The target is a VOC family protein from the bacterial phylum Chloroflexota, and the sequence used here may be only one domain of it. The VOC (vicinal oxygen chelate) superfamily is best known for metal-dependent enzymes. The binder is a nanobody, a single antibody domain that usually reaches its target through three loops, CDR1, CDR2 and CDR3. Both chains are numbered sequentially from their first residue, not by an antibody scheme.

Target sequence: MRQLVELALFTQDVPALVAFYGNLLGGPPAFQSEGMALFQLEGLHIMIHHREPPEPGYEADPDWPPNEDHFAVAVRSLDEDWVESTFGSAPGSIPPATYPWGRSAYTRDPDGRLVEMQET

Starting nanobody: QVQLAETGGGLVQPGGARTLSCAASESLGGVKIMGWYRQAPGKPRELVAEINAYGYTIYGDSLKGRFTISRDNAANTVNLQMNNLAPEDTALYYCNAFYSYGLDFGEYWGQGTQVTVSS

In silico complex, binder last:
Amino acid sequence: MRQLVELALFTQDVPALVAFYGNLLGGPPAFQSEGMALFQLEGLHIMIHHREPPEPGYEADPDWPPNEDHFAVAVRSLDEDWVESTFGSAPGSIPPATYPWGRSAYTRDPDGRLVEMQET
Amino acid sequence: QVQLAETGGGLVQPGGARTLSCAASESLGGVKIMGWYRQAPGKPRELVAEINAYGYTIYGDSLKGRFTISRDNAANTVNLQMNNLAPEDTALYYCNAFYSYGLDFGEYWGQGTQVTVSS
């Protein structure tokens, strides 16, 4: 069974989310800058990312993951798991690729929620 | 051992411009955000600019417009274009990268490059 390892949250106000989640979780983030924070839980990271509203006329890169709230599941063999699955059939899915954060692929559940598969 | 290396520092005249660059000695994985910080003698280190993997930026107070950060995600390099430099911009400029991969996380810091604006 794969493990949930990350909840990614995008915000225009990192300090405000840090204050809220620090109070809710009962402790400070393990890392904070102006544009990002990480709360370390047992077996799970909550990642907070700075996001700006899109400019009028902005078009998202279809090959780059969307900047929207999602959770990530750890996978061992991303390319094999992707080929043997139907995750690539979801509208807006993004096949395995190498990103600054590592190898990931993205799919959407039947309600359209973004789900990341992180190769570990 | 991964190290961040800053280049582009030196002496500059008031009103002048400089581009700082930062690169890793080897490939970095899991990098979420990169940025520049600066510290003048006797002052605390302060944010100059940071840029996440989505291209979103945050600048230190009153630096937006004069300073522009950019990032090459494929090479994990970051540049800082500094324009209209003044003596108060004199500082040691540090490159920084935060990584998170699986349940591991941490930071890399460069040793800094000096920018000196003559008065």

The site combined a strand surface with nearby loops. Its strands offered a greasy patch, including the target's Phe31, Met36, Leu38 and Met47, with acidic Glu6 at hand. Around this lay a loop carrying Glu34 and Gly35, another running through Pro100, Trp101 and Gly102, and an edge formed by Gly43, Leu44 and His45. A binder therefore had to satisfy oily, charged and backbone groups together.

Every structure, gain, loss and tie described below was calculated, not measured at the bench. Each candidate was compared with the working design, the best one so far.

## Candidate 1: G30A and T57Y

G30A fell in CDR1 and T57Y in CDR2. The interaction made by the G30A/T57Y variant was predicted to lose strength against the working design, which stayed as it was. Binder residue 30 kept its backbone-to-backbone hydrogen bond with the target's Pro100, and Ala30 added packing against Trp101. Thr57 had only grazed His50 and Glu52, and Tyr57 still only grazed His50. Elsewhere, the binder's Ala53 and Asn73 lost their packing on Pro100. That may have contributed, but the contacts do not show which mutation was responsible.

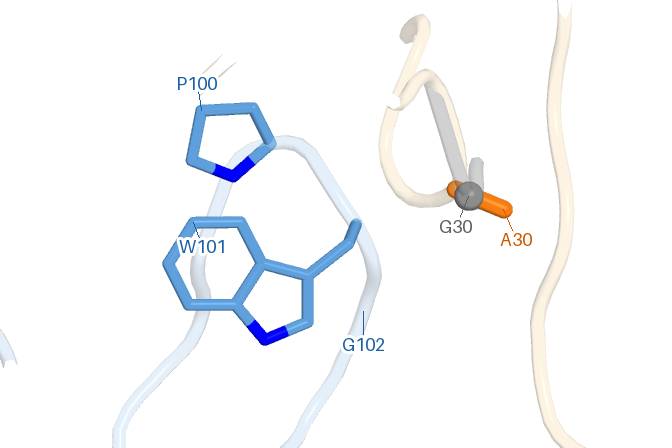
G30A in close-up, with the old side chain in gray, the new one in orange, and the target's Pro100, Trp101 and Gly102 in blue. Throughout, dashed lines are the polar contacts of just the one model drawn; the discussion ignores those that don't recur across predictions.

## Candidate 2: L103N and F105Y

Both mutations were in CDR3. For L103N with F105Y, the model expected binding to fall, and the pair was dropped. Leu103 had packed on the target's Gly43, Leu44 and His45, and its backbone had hydrogen-bonded to His45. Asn103 kept only the packing on Gly43. Tyr105 held all of Phe105's contacts with Ala30, Leu38 and Gln40 and added His45. The binder's Gly30 also lost its hydrogen bond with Pro100. A likely reason is that polar asparagine was a poor substitute for leucine beside Leu44, though the two mutations were not separated.

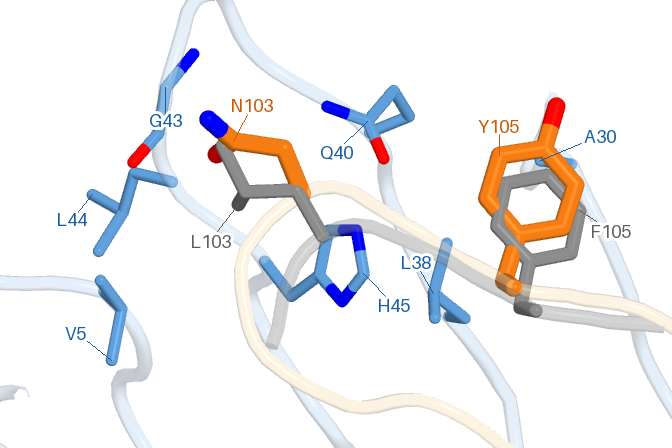
L103N and F105Y beside the target's Val5, Ala30, Leu38, Gln40, Gly43, Leu44 and His45.

## Candidate 3: E50Y

This single mutation was in CDR2. For binding to the target, E50Y was predicted to be severely detrimental, and the working design was kept. The Glu50 side chain had hydrogen-bonded to the target's Ser33 and to the backbone of Glu34 and Gly35, while also packing on Glu34. The model could not place Tyr50 reliably, so no replacement contacts can be named. The probable cause is the loss of a compact, charged hydrogen-bonding group in favor of a bulky aromatic one.

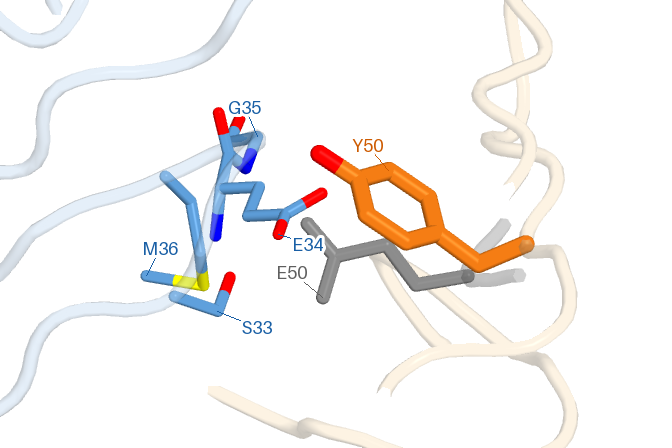
E50Y beside the target's Ser33, Glu34, Gly35 and Met36.

## Candidate 4: Y101R

Again a single residue changed, this time in CDR3. The interaction made by the Y101R variant was predicted to gain strength over the working design, and it became the new one. Tyr101 had packed on the target's Gly102 and hydrogen-bonded to the backbone of Glu119. Arg101 kept both contacts. Its side chain also hydrogen-bonded to the backbone of Trp101 and Arg103 and to Ser104, packed on Gln118, and formed a salt bridge with Glu116. Arginine's positive charge and several hydrogen-bonding groups plausibly suited this polar, partly acidic edge. Leu103 also gained packing on Val5.

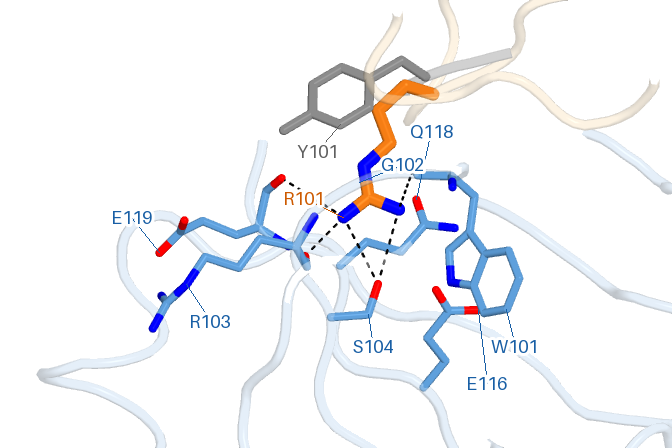
Y101R beside the target's Trp101, Gly102, Arg103, Ser104, Glu116, Gln118 and Glu119.

## Candidate 5: V31I and F98L

V31I was in CDR1 and F98L in CDR3. For this pair, the model expected binding to hold, and the mutations were not carried forward. Ile31 preserved the backbone-to-backbone hydrogen bond with the target's Pro100. Phe98 had packed on Phe31, Met36 and Leu38; Leu98 kept the first two. Both replacements were nonpolar, like the originals, which probably explains the small effect.

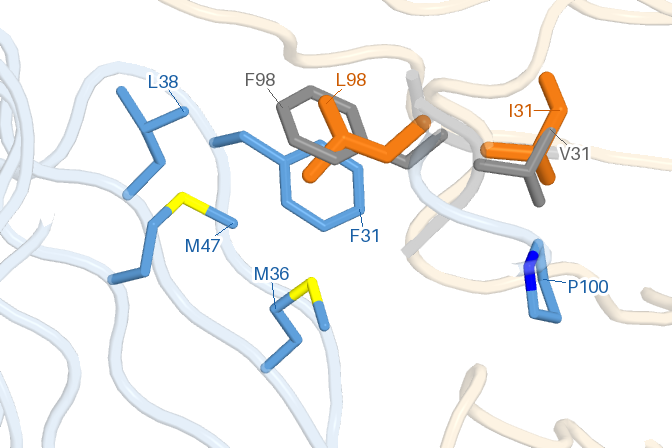
V31I and F98L beside the target's Phe31, Met36, Leu38, Met47 and Pro100.

## Candidate 6: L28W

Position 28 lies in CDR1. For binding to the target, L28W was predicted to be neutral, and the working design stayed. Leu28 had merely brushed the target's Pro100, and Trp28 made no lasting contact. A larger aromatic surface probably brought no benefit because it had nothing to rest against.

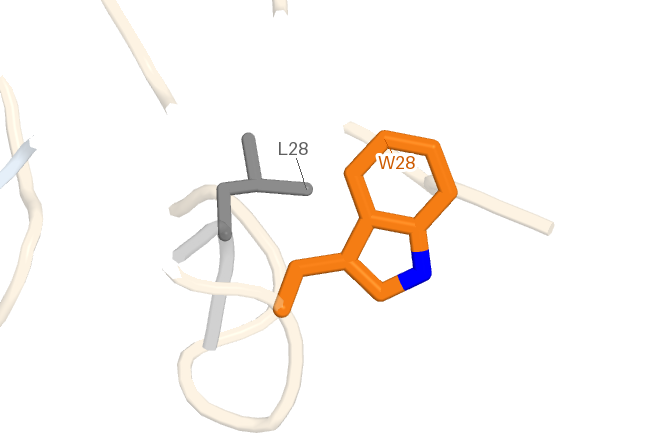
L28W in close-up, where no target residue is close enough to be drawn.

## Candidate 7: Y56E and R101Y

Y56E changed CDR2, while R101Y returned a CDR3 position to its starting residue. The interaction made by the Y56E/R101Y variant was predicted to lose strength against the working design, so neither mutation was kept. Tyr56 had packed on the target's His50, Arg51, Glu52 and Asn67, with a hydrogen bond to Asn67. Glu56 kept that bond and the packing on His50 and Arg51, and it hydrogen-bonded to the backbone of Glu52. Tyr101, by contrast, held no steady contact, so Arg101's whole network disappeared. That loss is the likelier cause, but the pair does not prove it.

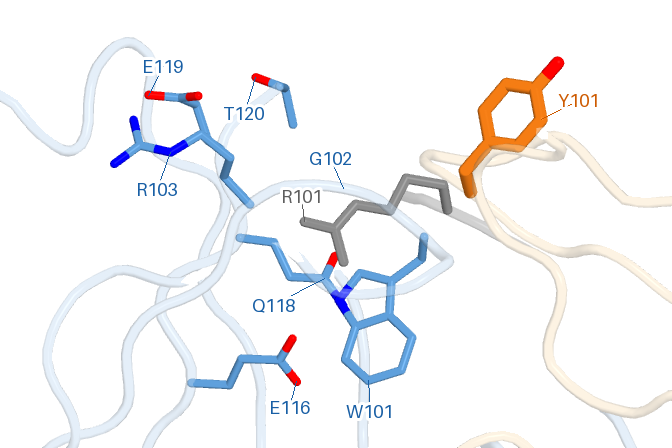
R101Y beside the target's Trp101, Gly102, Arg103, Glu116, Gln118, Glu119 and Thr120.

## Candidate 8: I33K and E107L

I33K was in CDR1 and E107L in CDR3. For the two together, the model expected binding to hold, and the working design was retained. Ile33 had packed on the target's Gly35 and Met36; Lys33 kept only Met36. Residue 107 packed on Phe31 both as glutamate and as leucine. The main packing partners survived, which may be why such different side chains were tolerated.

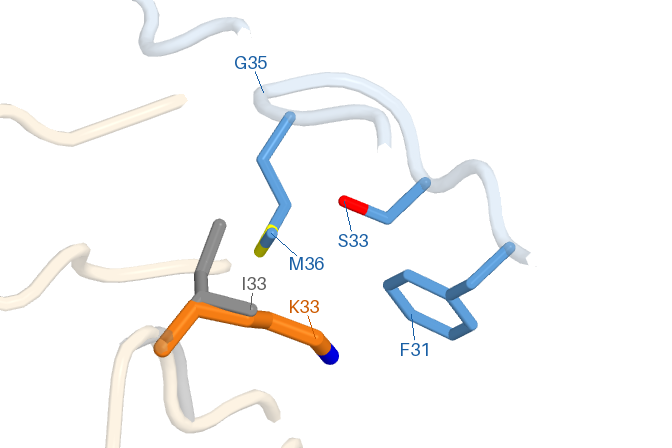
I33K beside the target's Phe31, Ser33, Gly35 and Met36.

## Candidate 9: I33L and F105I

This candidate paired a CDR1 mutation with one in CDR3. For binding to the target, I33L with F105I was predicted to be neutral, and neither was adopted. Leu33 packed on the target's Phe31 and Met36. Phe105 had touched Ala30, Leu38, Gln40 and His45, whereas Ile105 kept only Leu38. Glu50 also lost its hydrogen bond to the Glu34 backbone. With so many contacts gone, a drop might have seemed likely; the contacts do not explain the tie.

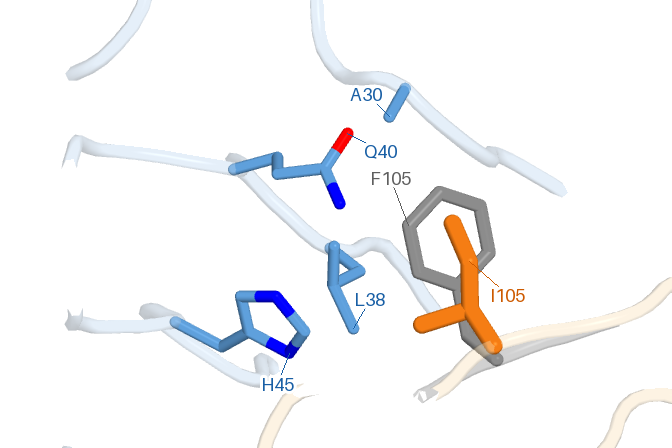
F105I beside the target's Ala30, Leu38, Gln40 and His45.

## Candidate 10: L103H

Here CDR3 position 103 changed alone. The interaction made by the L103H variant was predicted to lose strength against the working design, which was left unchanged. Leu103 had packed on the target's Val5, Gly43, Leu44 and His45, with a backbone hydrogen bond to His45. His103 kept only Gly43. Ser100 gained a hydrogen bond to His45, but Gly102 lost its backbone hydrogen bond to Gln118. The more polar histidine was probably less at home near Val5 and Leu44.

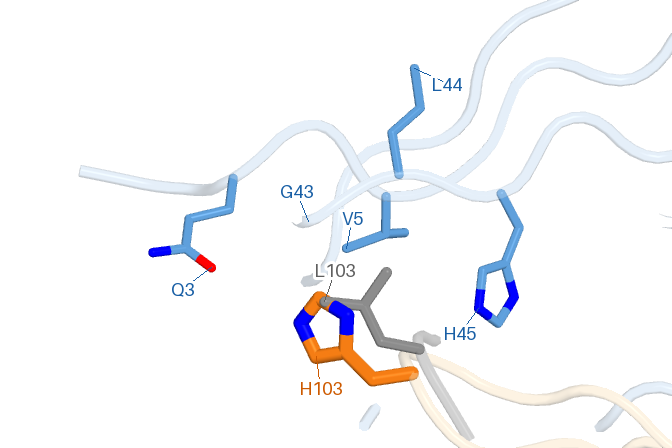
L103H beside the target's Gln3, Val5, Gly43, Leu44 and His45.

## Candidate 11: Y56S and R101S

These mutations placed serine in CDR2 and CDR3. For Y56S with R101S, the model expected binding to fall, and both were discarded. Ser56 gave up Tyr56's packing and its bond to Asn67, leaving a hydrogen bond to the target's His50. Ser101 made no steady contact in place of Arg101's network. Small serine probably could not replace the reach of either original, but their separate costs remain unknown.

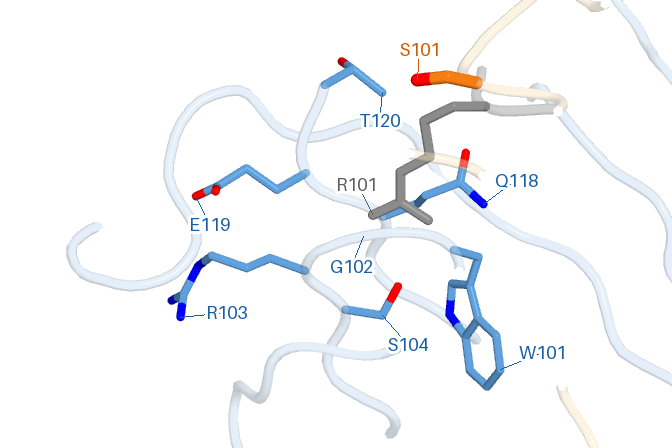
R101S beside the target's Trp101, Gly102, Arg103, Ser104, Gln118, Glu119 and Thr120.

## Candidate 12: L28T and L103I

L28T was in CDR1 and L103I in CDR3. For binding to the target, the pair was predicted to be detrimental, and the working design stood. Thr28 had no steady contact, replacing a leucine that had hardly any. Ile103 kept packing on the target's Gly43 and the backbone hydrogen bond to His45, but lost its packing on Val5, Leu44 and His45. Arg101's salt bridge with Glu116 also vanished. Since isoleucine is as oily as leucine, its different shape may have mattered here.

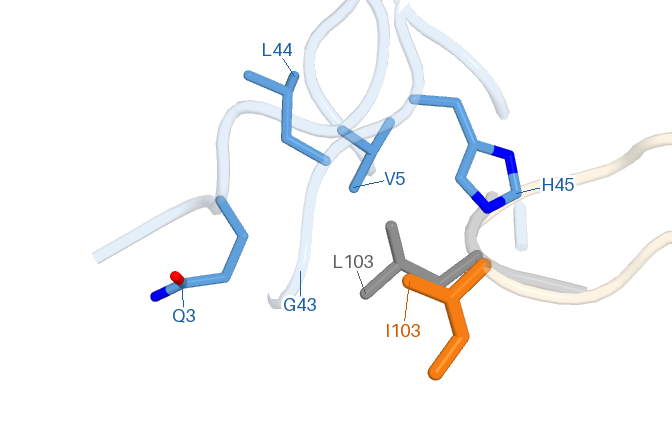
L103I beside the target's Gln3, Val5, Gly43, Leu44 and His45.

## Candidate 13: F98Y and S100V

Both mutations were in CDR3. The interaction made by the F98Y/S100V variant was predicted to lose strength against the working design, and it was set aside. Tyr98 packed on the target's Phe31 and Ser33, giving up Met36 and Leu38. Val100 kept Ser100's packing on Met47 and added Phe31 and Leu38. Meanwhile, Arg101 lost its hydrogen bonds to the backbone of Trp101 and Arg103. That weakened network may account for the drop, though either mutation could have disturbed it.

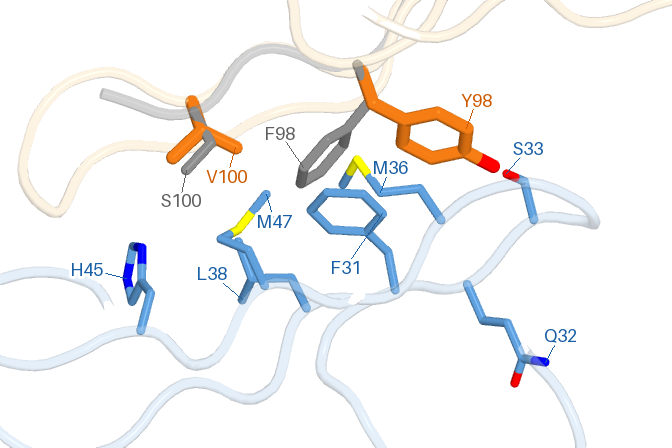
F98Y and S100V beside the target's Phe31, Gln32, Ser33, Met36, Leu38, His45 and Met47.

## Candidate 14: K32R and F98L

K32R was in CDR1, joined by F98L in CDR3. For this combination, the model expected binding to rise, and it became the working design. Arg32 reproduced Lys32's salt bridge with the target's Glu6 and its packing on Met36, Met47 and Trp101. Leu98 again kept Phe31 and Met36 but not Leu38. Arg101 lost its salt bridge with Glu116, yet the prediction still improved. The listed contacts do not explain the gain. F98L had been neutral beside V31I, which points tentatively toward K32R.

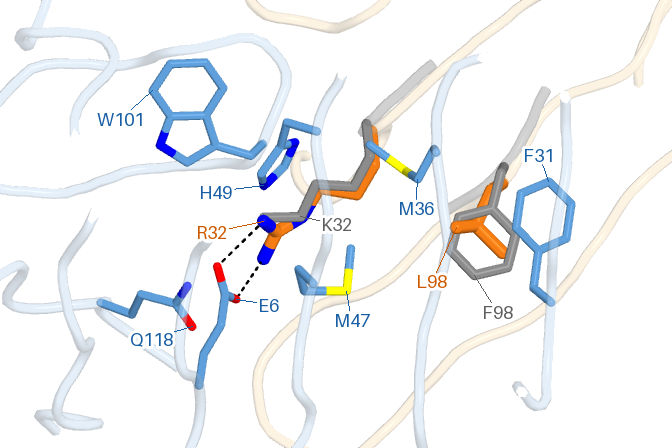
K32R and F98L beside the target's Glu6, Phe31, Met36, Met47, His49, Trp101 and Gln118.

## Candidate 15: L28F and N52L

L28F was in CDR1 and N52L in CDR2. For binding to the target, the pair was predicted to be beneficial, and it replaced the working design. Phe28 grazed the target's Pro100 much as Leu28 had. Asn52 had hydrogen-bonded to the backbone of His50; Leu52 instead packed on Gly35 and Met36. Tyr56 shifted too, losing Asn67 and gaining a hydrogen bond to His50. Oily leucine meeting Met36 is a plausible source of the gain, but N52L was not tested alone.

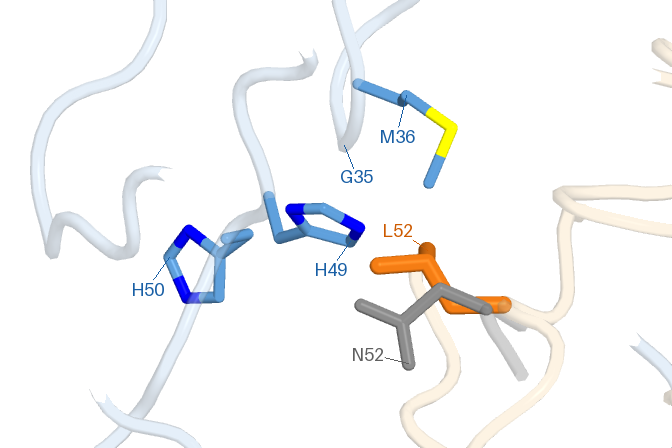
N52L beside the target's Gly35, Met36, His49 and His50.

## Candidate 16: G29L and A53S

G29L was in CDR1 and A53S in CDR2. The interaction made by the G29L/A53S variant was predicted to lose strength against the working design, so it was rejected. Gly29 had lightly touched the target's Pro100, Trp101 and Gly102; Leu29 packed on Thr98 and Gly102. Ser53 kept Ala53's packing on Trp101. However, Val31 lost its backbone hydrogen bond with Pro100, and Tyr56 lost its bond to His50. The bulk added at position 29 may have disturbed the neighboring backbone pairing.

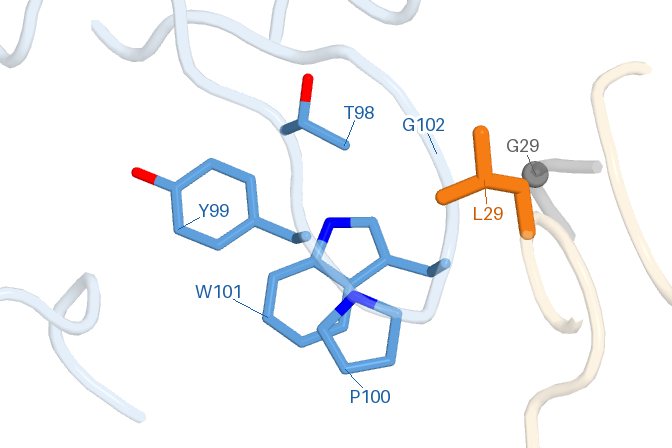
G29L beside the target's Thr98, Tyr99, Pro100, Trp101 and Gly102.

## The overall best

The best design was the one reached with L28F and N52L. It carried five mutations relative to the start: L28F, K32R, N52L, F98L and Y101R. Its predicted binding was far stronger than that of the starting nanobody.

Final nanobody: QVQLAETGGGLVQPGGARTLSCAASESFGGVRIMGWYRQAPGKPRELVAEILAYGYTIYGDSLKGRFTISRDNAANTVNLQMNNLAPEDTALYYCNALYSRGLDFGEYWGQGTQVTVSS

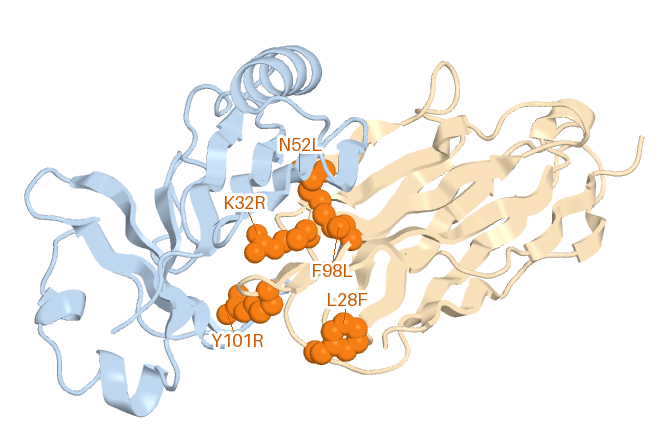
The whole final complex, with the target in pale blue, the binder in pale orange, and the side chains that differ from the start as orange spheres.

## What this target wants from a binder

The predictions favor a binder that is oily at its center and selective with charge at its edges. At position 50, they favor glutamate, whose side chain reaches Ser33 and the backbone of Glu34 and Gly35; tyrosine there was the costliest change. At position 101, they favor arginine, with its many hydrogen bonds around Trp101, Arg103, Ser104 and Glu119. Its salt bridge with Glu116 seems dispensable. At position 32, a positive charge faces Glu6, and arginine may be better than lysine.

Position 103 calls for leucine. Histidine alone was predicted to weaken binding, and asparagine and isoleucine did no better within pairs. Leucine at 52 looks promising against Gly35 and Met36, and leucine at 98 is well tolerated against Phe31 and Met36. Positions 33 and 107 appear forgiving, while position 28 offers little to grip.

The predictions advise against giving up Arg101's network or crowding the CDR1 backbone near Pro100, though the evidence on crowding comes only from paired mutations. Tyr56 is also worth keeping, with the caution that both of its replacements were tested alongside the loss of Arg101.